# Antibody Fv design against the dinitrogenase iron-molybdenum cofactor biosynthesis protein

Target, dinitrogenase iron-molybdenum cofactor biosynthesis protein (Lachnospiraceae): MIIAVPYENKQVYQHFGKTETFKIYEASDGRIAAEEILSTNGHGHGELVGILKERRVSVVICGGIGTGAQNSLTQNGIQFFGGVIGEADKAVEDYLLNQLKYDSNVKCDHHHEEGHHEKGHAHSCTSH

Starting antibody Fv, heavy and light chains: VH: QVQLQQSGAELVKPGASVKLSCKASGYDFTKYVIYWVKQRPGQGLEWIGEIGPKNGDTNFNEKFKSKATLTVDKSSSTAYMQLSSLTSEDSAVYYCTRALYMAYWGQGTLVTVSA VL: DIQMTQSPASLSVSVGETVTITCRASENIDNDLAWYQQKQGKSPQLLVYAAAFLADGVPSRFSGSGSGTQYSLKINSLQSEDFGSYYCQHSDGLPYTFGGGTKLEIK

Predicted structure:
Amino acid sequence: MIIAVPYENKQVYQHFGKTETFKIYEASDGRIAAEEILSTNGHGHGELVGILKERRVSVVICGGIGTGAQNSLTQNGIQFFGGVIGEADKAVEDYLLNQLKYDSNVKCDHHHEEGHHEKGHAHSCTSH
Amino acid sequence: QVQLQQSGAELVKPGASVKLSCKASGYDFTKYVIYWVKQRPGQGLEWIGEIGPKNGDTNFNEKFKSKATLTVDKSSSTAYMQLSSLTSEDSAVYYCTRALYMAYWGQGTLVTVSA
Amino acid sequence: DIQMTQSPASLSVSVGETVTITCRASENIDNDLAWYQQKQGKSPQLLVYAAAFLADGVPSRFSGSGSGTQYSLKINSLQSEDFGSYYCQHSDGLPYTFGGGTKLEIK
Repeated sequence: MIIAVPYENKQVYQHFGKTETFKIYEASDGRIAAEEILSTNGHGHGELVGILKERRVSVVICGGIGTGAQNSLTQNGIQFFGGVIGEADKAVEDYLLNQLKYDSNVKCDHHHEEGHHEKGHAHSCTSH
Repeated sequence: QVQLQQSGAELVKPGASVKLSCKASGYDFTKYVIYWVKQRPGQGLEWIGEIGPKNGDTNFNEKFKSKATLTVDKSSSTAYMQLSSLTSEDSAVYYCTRALYMAYWGQGTLVTVSA
Repeated sequence: DIQMTQSPASLSVSVGETVTITCRASENIDNDLAWYQQKQGKSPQLLVYAAAFLADGVPSRFSGSGSGTQYSLKINSLQSEDFGSYYCQHSDGLPYTFGGGTKLEIK
């Protein structure tokens, strides 16, 4: 399987829609077979899921991720795990061990303050 | 530019051992598993096994587990495969190749086992 | 082990023809399938990965398709440089295994 992580300085980059790089992992039988840096080449936020689809990414491990990107990943059959913080390699290793800590309720690509804003968040939760 | 440069052809006697090398360049050697593949003359491809160059972890096709030993030297960016107790069945071209998807292949090393 | 059954074993065809090579896996491999071309005396070269995606520099006359246990490589309008051997390979778990190969000969 191919796992992608928004990536900067060995860390899970916290803004999926603004990432300039992904770290790509090929994994098989619970081990990492390859690690590769994939540049987004400055392409806009709406094109990122297309880039991941072209690379046959099946899993995304990320921090903040806007509703539009979440829907696009789901529509393209790409599973995602949001709210992840820390080193990218460790997050992937934890995922392969079924030990990844993630937030199933992630809604935006910025850190959540107390309470969800109850107004319509269609655009306020996108990373742009 | 990614390159996998393999050692030269080997002519060896039955019962001997041989050690093949695969020198990598143009990329971070520790980031990609090296695979080894066998091709007997006029025949198809067989996956022998793999080695992770960061920590030296290996996985083998069970058929080759007692035949092949895989090692790496990180300082020279070189992967090695030793073949032991050679027979005529071991006469083949041996390739090293790199993840992802085995996109990069060495030129192959011909091993000929002859009395 | 997942077994890969490739057919046909050989073909003799003319330039400009369209060919299809098939590969059957003994169990579902979730599109973790690659196709390789090997010209006489050369190393294999990756043509298709993940069942359907062309490797860099591969001409668009090549295409991969399939899912589950059945996969195909299609070559439209065969060129003289396309002769050689073709192999499928799964990567849906260890050990990786190859199909038996298809030798493509040009009349």

Nothing here was measured in a laboratory: the structures and the effects on binding are all computed predictions.

## Round 1: heavy-chain Y101L

The starting design was the first incumbent, with residues counted sequentially along each chain. The mutation heavy-chain Y101L, in CDR-H3, gave a lower predicted affinity, so Y101 stayed. In the incumbent this tyrosine packed against the target's I2. The model could not place the leucine variant reliably, so its contacts are unknown. Leucine is also greasy, but it lacks the aromatic ring, which may be what I2 missed.

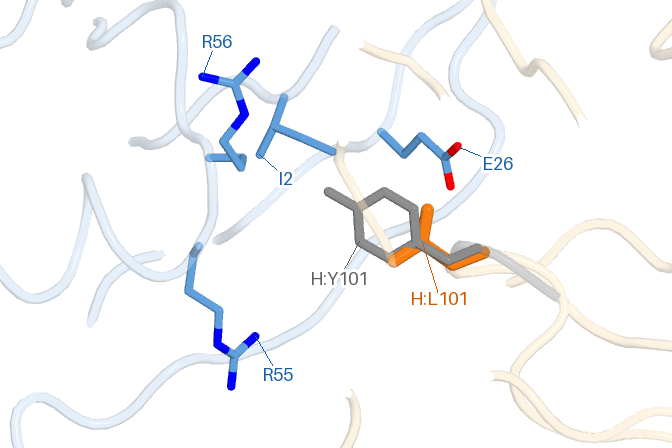
Heavy-chain Y101L laid onto the earlier design's pose, near target residues I2, E26, R55 and R56 (old side chain gray, new one orange, target blue). Each close-up shows one of several predicted models, with close polar atoms joined by dashes; some don't hold up in repeat predictions, and the text doesn't count them.

## Round 2: heavy-chain Y32K with light-chain Y49D

This round paired heavy-chain Y32K, in CDR-H1, with light-chain Y49D, in the framework beside CDR-L2. Predicted affinity was far lower, and neither mutation was kept. Y32 had packed on the target's A34 and E36, while Y49 only brushed E54. No dependable pose came back for the double variant. The loss of two aromatic rings may have hurt, but the pair cannot be split into separate effects.

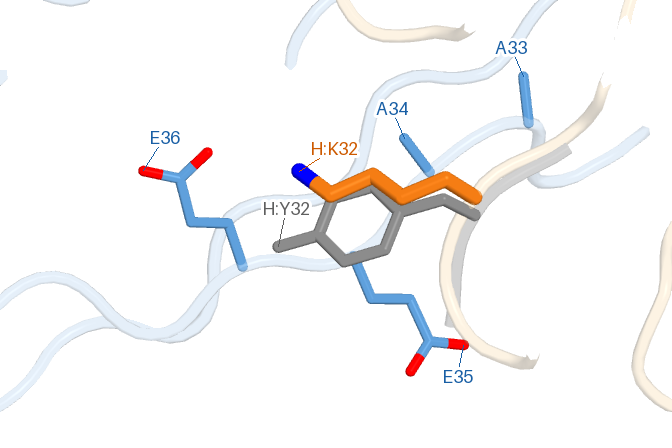
Heavy-chain Y32K, near target residues A33, A34, E35 and E36.

## Round 3: heavy-chain E50K

Heavy-chain E50K, in CDR-H2, had a far lower predicted affinity than the incumbent, which kept its glutamate. E50 had packed on the target's R31 and formed a salt bridge with it. Lysine reverses the charge, so the likely reason is that attraction became repulsion. The variant's own pose was too uncertain to confirm this.

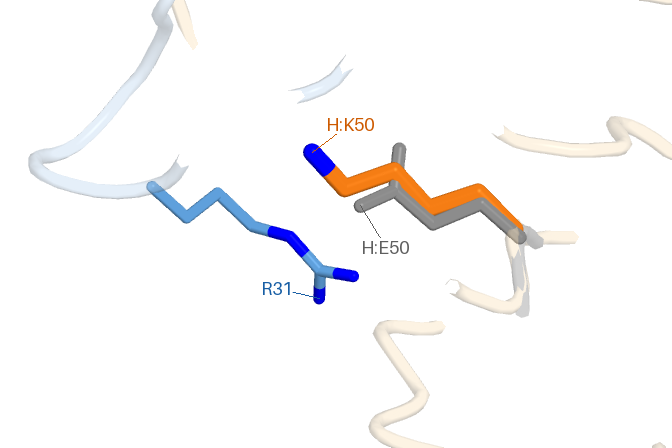
Heavy-chain E50K laid onto the earlier design's pose, near target residue R31.

## Round 4: heavy-chain Y35H with light-chain N31D

Two mutations were made together: heavy-chain Y35H in CDR-H1 and light-chain N31D in CDR-L1. The result was a much lower predicted affinity, and the incumbent was unchanged. Both original residues sat at the margin, Y35 lightly touching the target's E26 and A33, and N31 lightly touching R56. Contacts that slight do not explain so large a drop, and the variant had no trustworthy pose. Which mutation mattered more is unknown.

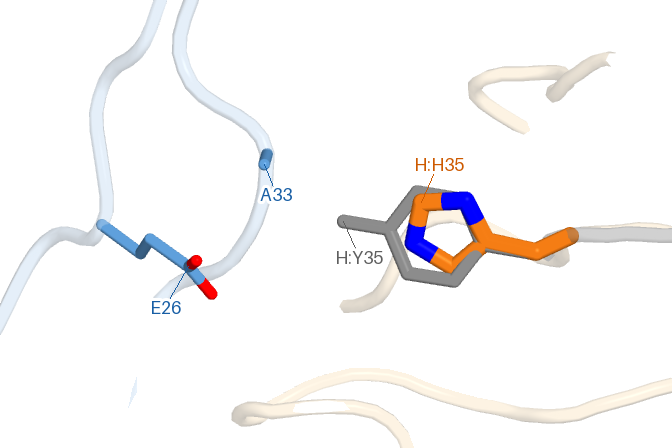
Heavy-chain Y35H laid onto the earlier design's pose, near target residues E26 and A33.

## Round 5: heavy-chain D57W

With heavy-chain D57W, in CDR-H2, predicted affinity fell far below the incumbent's, and D57 was retained. The aspartate had made no lasting contact with the target, so no lost interaction accounts for the fall. Tryptophan is much larger and is uncharged, and its bulk may have been hard to accommodate. The model offered no firm pose to test that idea.

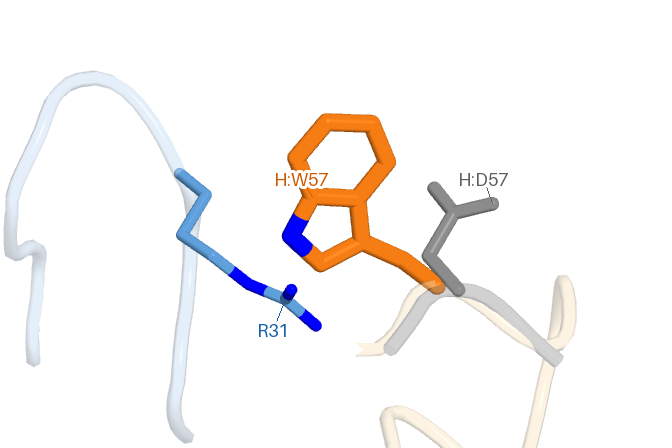
Heavy-chain D57W laid onto the earlier design's pose, near target residue R31.

## Round 6: heavy-chain Y101H

CDR-H3 position 101 was tried again, this time as heavy-chain Y101H. Predicted affinity was far lower, a bigger drop than leucine had caused here, and the tyrosine stayed. Y101 still packed on the target's I2 in the incumbent. Histidine keeps an aromatic ring but is smaller and more polar, which probably suits an isoleucine less well. Again, the variant's placement was unreliable.

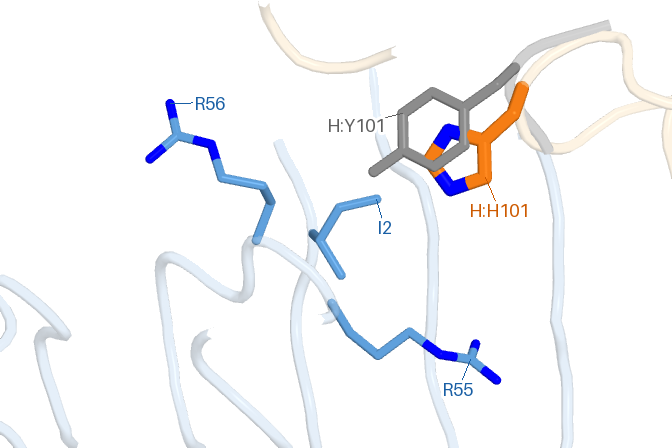
Heavy-chain Y101H laid onto the earlier design's pose, near target residues I2, R55 and R56.

## Round 7: heavy-chain L100F

Heavy-chain L100F, in CDR-H3, brought a far higher predicted affinity and became the new incumbent. L100 had packed on the target's E26 and A34. F100 packed on those two and also on I2, I24, Y25, E35 and E36. The larger, flat aromatic side chain probably covers more of this partly greasy strand surface. Nearby, heavy-chain A99 gained packing on A33, while Y101 lost its contact with I2.

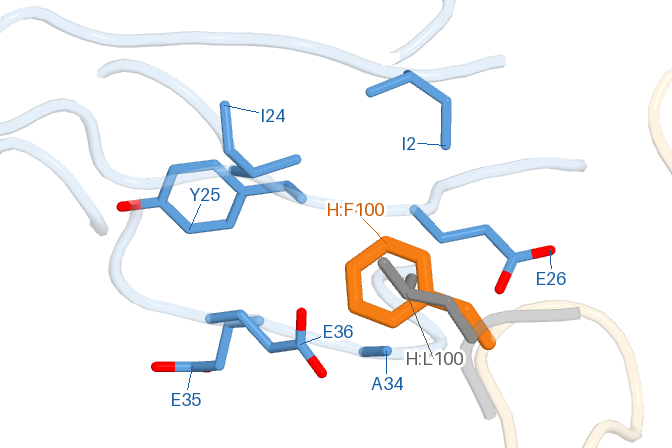
Heavy-chain L100F, near target residues I2, I24, Y25, E26, A34, E35 and E36.

## Round 8: light-chain Y96F

Light-chain Y96F, in CDR-L3, left predicted affinity about the same, so the incumbent kept its tyrosine. Y96 had made a hydrogen bond to the target's R31. Phenylalanine has no hydroxyl, and only a faint touch on R31 remained. The flat result suggests that this hydrogen bond contributed little in that setting.

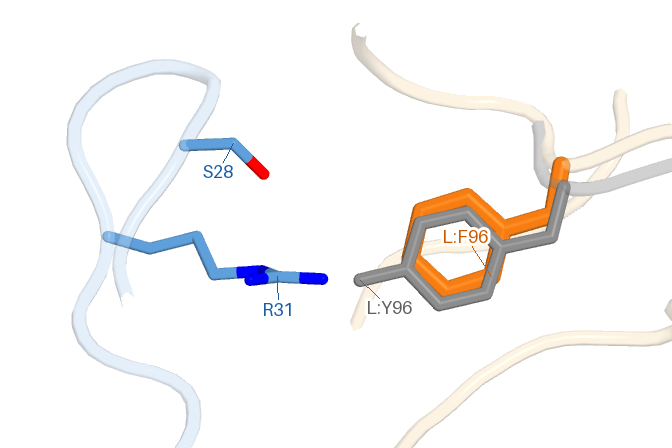
Light-chain Y96F, near target residues S28 and R31.

## Round 9: heavy-chain V33L with light-chain L94G

Heavy-chain V33L, in CDR-H1, was combined with light-chain L94G, in CDR-L3. The pair gave a lower predicted affinity and was not carried forward. L33 kept both the packing and the backbone-to-backbone hydrogen bond that V33 had made with the target's A33. G94 kept its backbone hydrogen bond to D29 but lost the packing on D29 and R31, as expected without a side chain. That loss may have contributed, though contacts elsewhere also shifted and the two mutations were not tested apart.

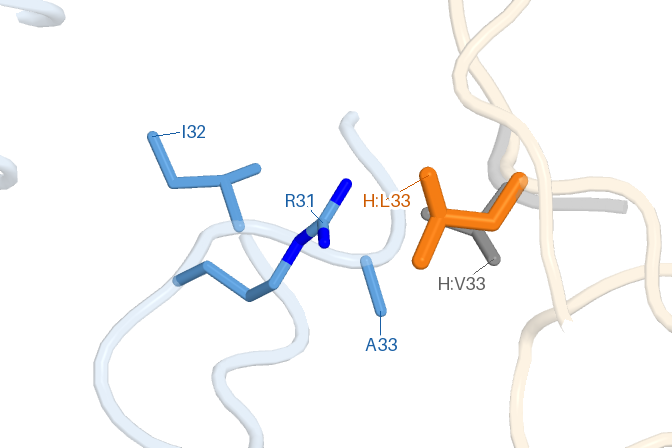
Heavy-chain V33L, near target residues R31, I32 and A33.

## Round 10: heavy-chain K31E

For heavy-chain K31E, in CDR-H1, predicted affinity was far lower, and the incumbent held on to K31. The lysine had formed a salt bridge with the target's E35, as well as packing on it and making a backbone-to-backbone hydrogen bond. E31 kept the packing and the hydrogen bond, but set one negative charge beside another. Repulsion in place of the salt bridge is the likeliest reason. K31 also lay near the like-charged K23, but removing that clash did not rescue the variant.

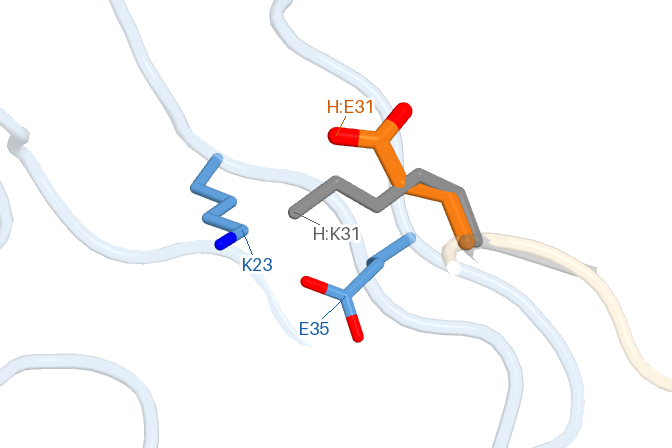
Heavy-chain K31E, near target residues K23 and E35.

## Round 11: light-chain G93V

Light-chain G93V, in CDR-L3, raised predicted affinity and was carried forward, joining L100F in the new incumbent. G93 had scarcely met the target's D29, whereas V93 packed on it. The added side chain probably fills space that glycine left open. Heavy-chain Y101 also regained packing on I2, and light-chain Y96 gained a hydrogen bond to S28.

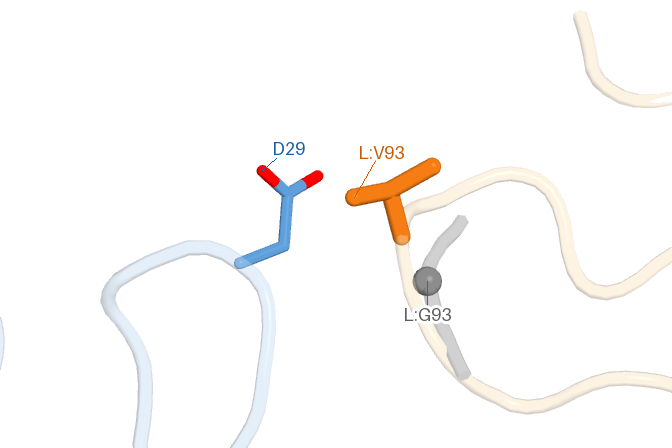
Light-chain G93V, near target residue D29.

## Round 12: heavy-chain Y35G

Heavy-chain Y35G returned to the CDR-H1 position changed in round 4, now on its own. Predicted affinity was lower, and Y35 remained. The tyrosine had only grazed the target's R31 and A33, and G35 made no steady contact at all. Light-chain Y96 also lost its hydrogen bond to S28. Removing a large side chain may have disturbed the antibody's own packing, since the direct contacts were so slight.

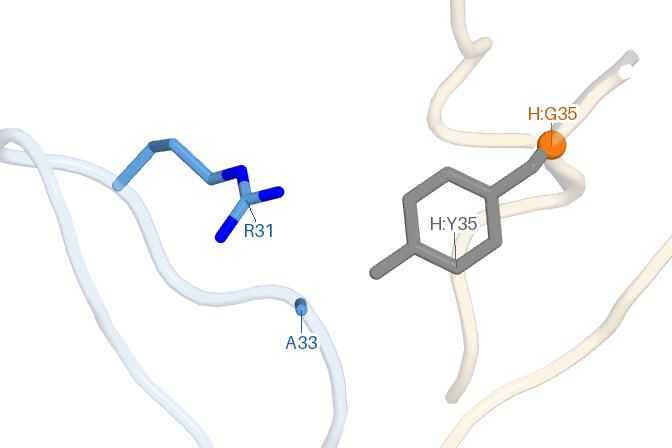
Heavy-chain Y35G, near target residues R31 and A33.

## Round 13: heavy-chain G52R with light-chain D32E

Heavy-chain G52R, in CDR-H2, was joined by light-chain D32E, in CDR-L1. Together they gave a higher predicted affinity, and both entered the new incumbent. G52 had no steady target contact, but R52 packed on the target's I32 and formed a salt bridge with E35. D32 had just touched M1, while the side chain of E32 hydrogen-bonded to M1's backbone. Heavy-chain K54 gained salt bridges with E35 and D89. Positive charge facing these acidic residues is a plausible cause, but the two mutations' shares are unknown.

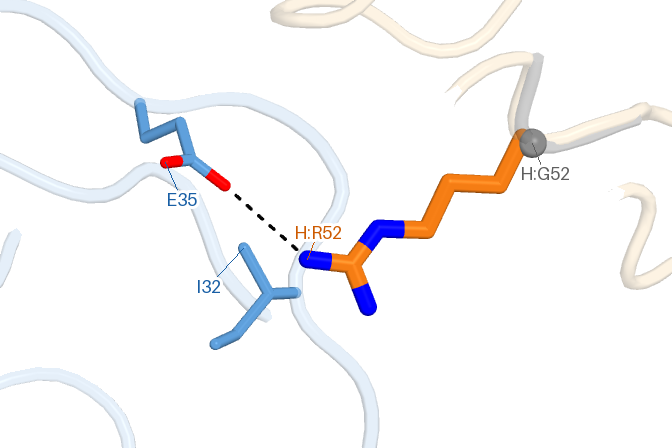
Heavy-chain G52R, near target residues I32 and E35.

## Round 14: heavy-chain F100H

Heavy-chain F100H changed the CDR-H3 residue introduced in round 7. Predicted affinity was far lower, so F100 stayed. The phenylalanine had packed on the target's I2, I24, Y25, E26, A34 and E36, with a backbone hydrogen bond to E26. Histidine is smaller and more polar, so it probably covers the greasy part of this patch less well. No reliable pose was available to show what it did instead.

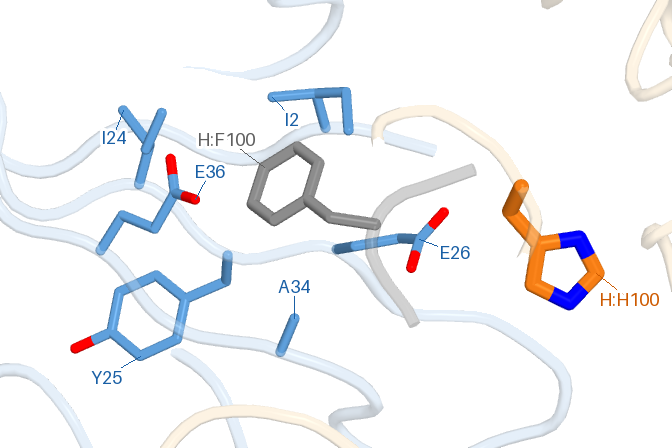
Heavy-chain F100H laid onto the earlier design's pose, near target residues I2, I24, Y25, E26, A34 and E36.

## The final design

The last incumbent was the best overall, with a far higher predicted affinity than the starting design. It carries heavy-chain L100F and G52R and light-chain G93V and D32E.

Final antibody Fv, heavy and light chains: VH: QVQLQQSGAELVKPGASVKLSCKASGYDFTKYVIYWVKQRPGQGLEWIGEIRPKNGDTNFNEKFKSKATLTVDKSSSTAYMQLSSLTSEDSAVYYCTRAFYMAYWGQGTLVTVSA VL: DIQMTQSPASLSVSVGETVTITCRASENIDNELAWYQQKQGKSPQLLVYAAAFLADGVPSRFSGSGSGTQYSLKINSLQSEDFGSYYCQHSDVLPYTFGGGTKLEIK

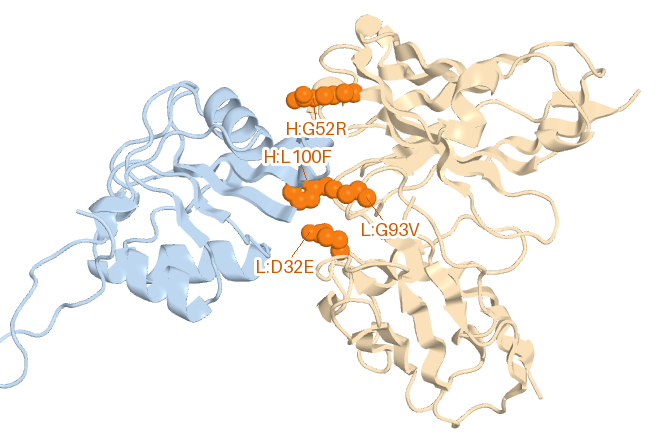
The whole final complex, with the target pale blue, the binder pale orange, and the side chains that differ from the start shown as orange spheres.

## What this target wants from a binder

The predictions favor a large, nonpolar aromatic side chain at heavy-chain position 100, where phenylalanine outdid both leucine and histidine against the strand patch around I2, I24 and A34. Next to it, position 101 favors tyrosine over leucine or histidine.

Charge should oppose charge. The predictions favor a negative residue at heavy-chain 50, facing the target's R31, and a positive one at heavy-chain 31, facing E35. Reversing either was costly. Arginine at heavy-chain 52 also suits E35, though its benefit came jointly with light-chain D32E.

On the light chain, valine is favored over glycine at position 93, beside D29. Leucine at 94 looks worth keeping, but it was only tested alongside another mutation.

Avoid stripping heavy-chain Y35 to glycine, and avoid tryptophan at heavy-chain 57, even though neither original residue touches the target much. Tyrosine at heavy-chain 32 also seems worth keeping, with the doubt that its replacement was tested only as part of a pair.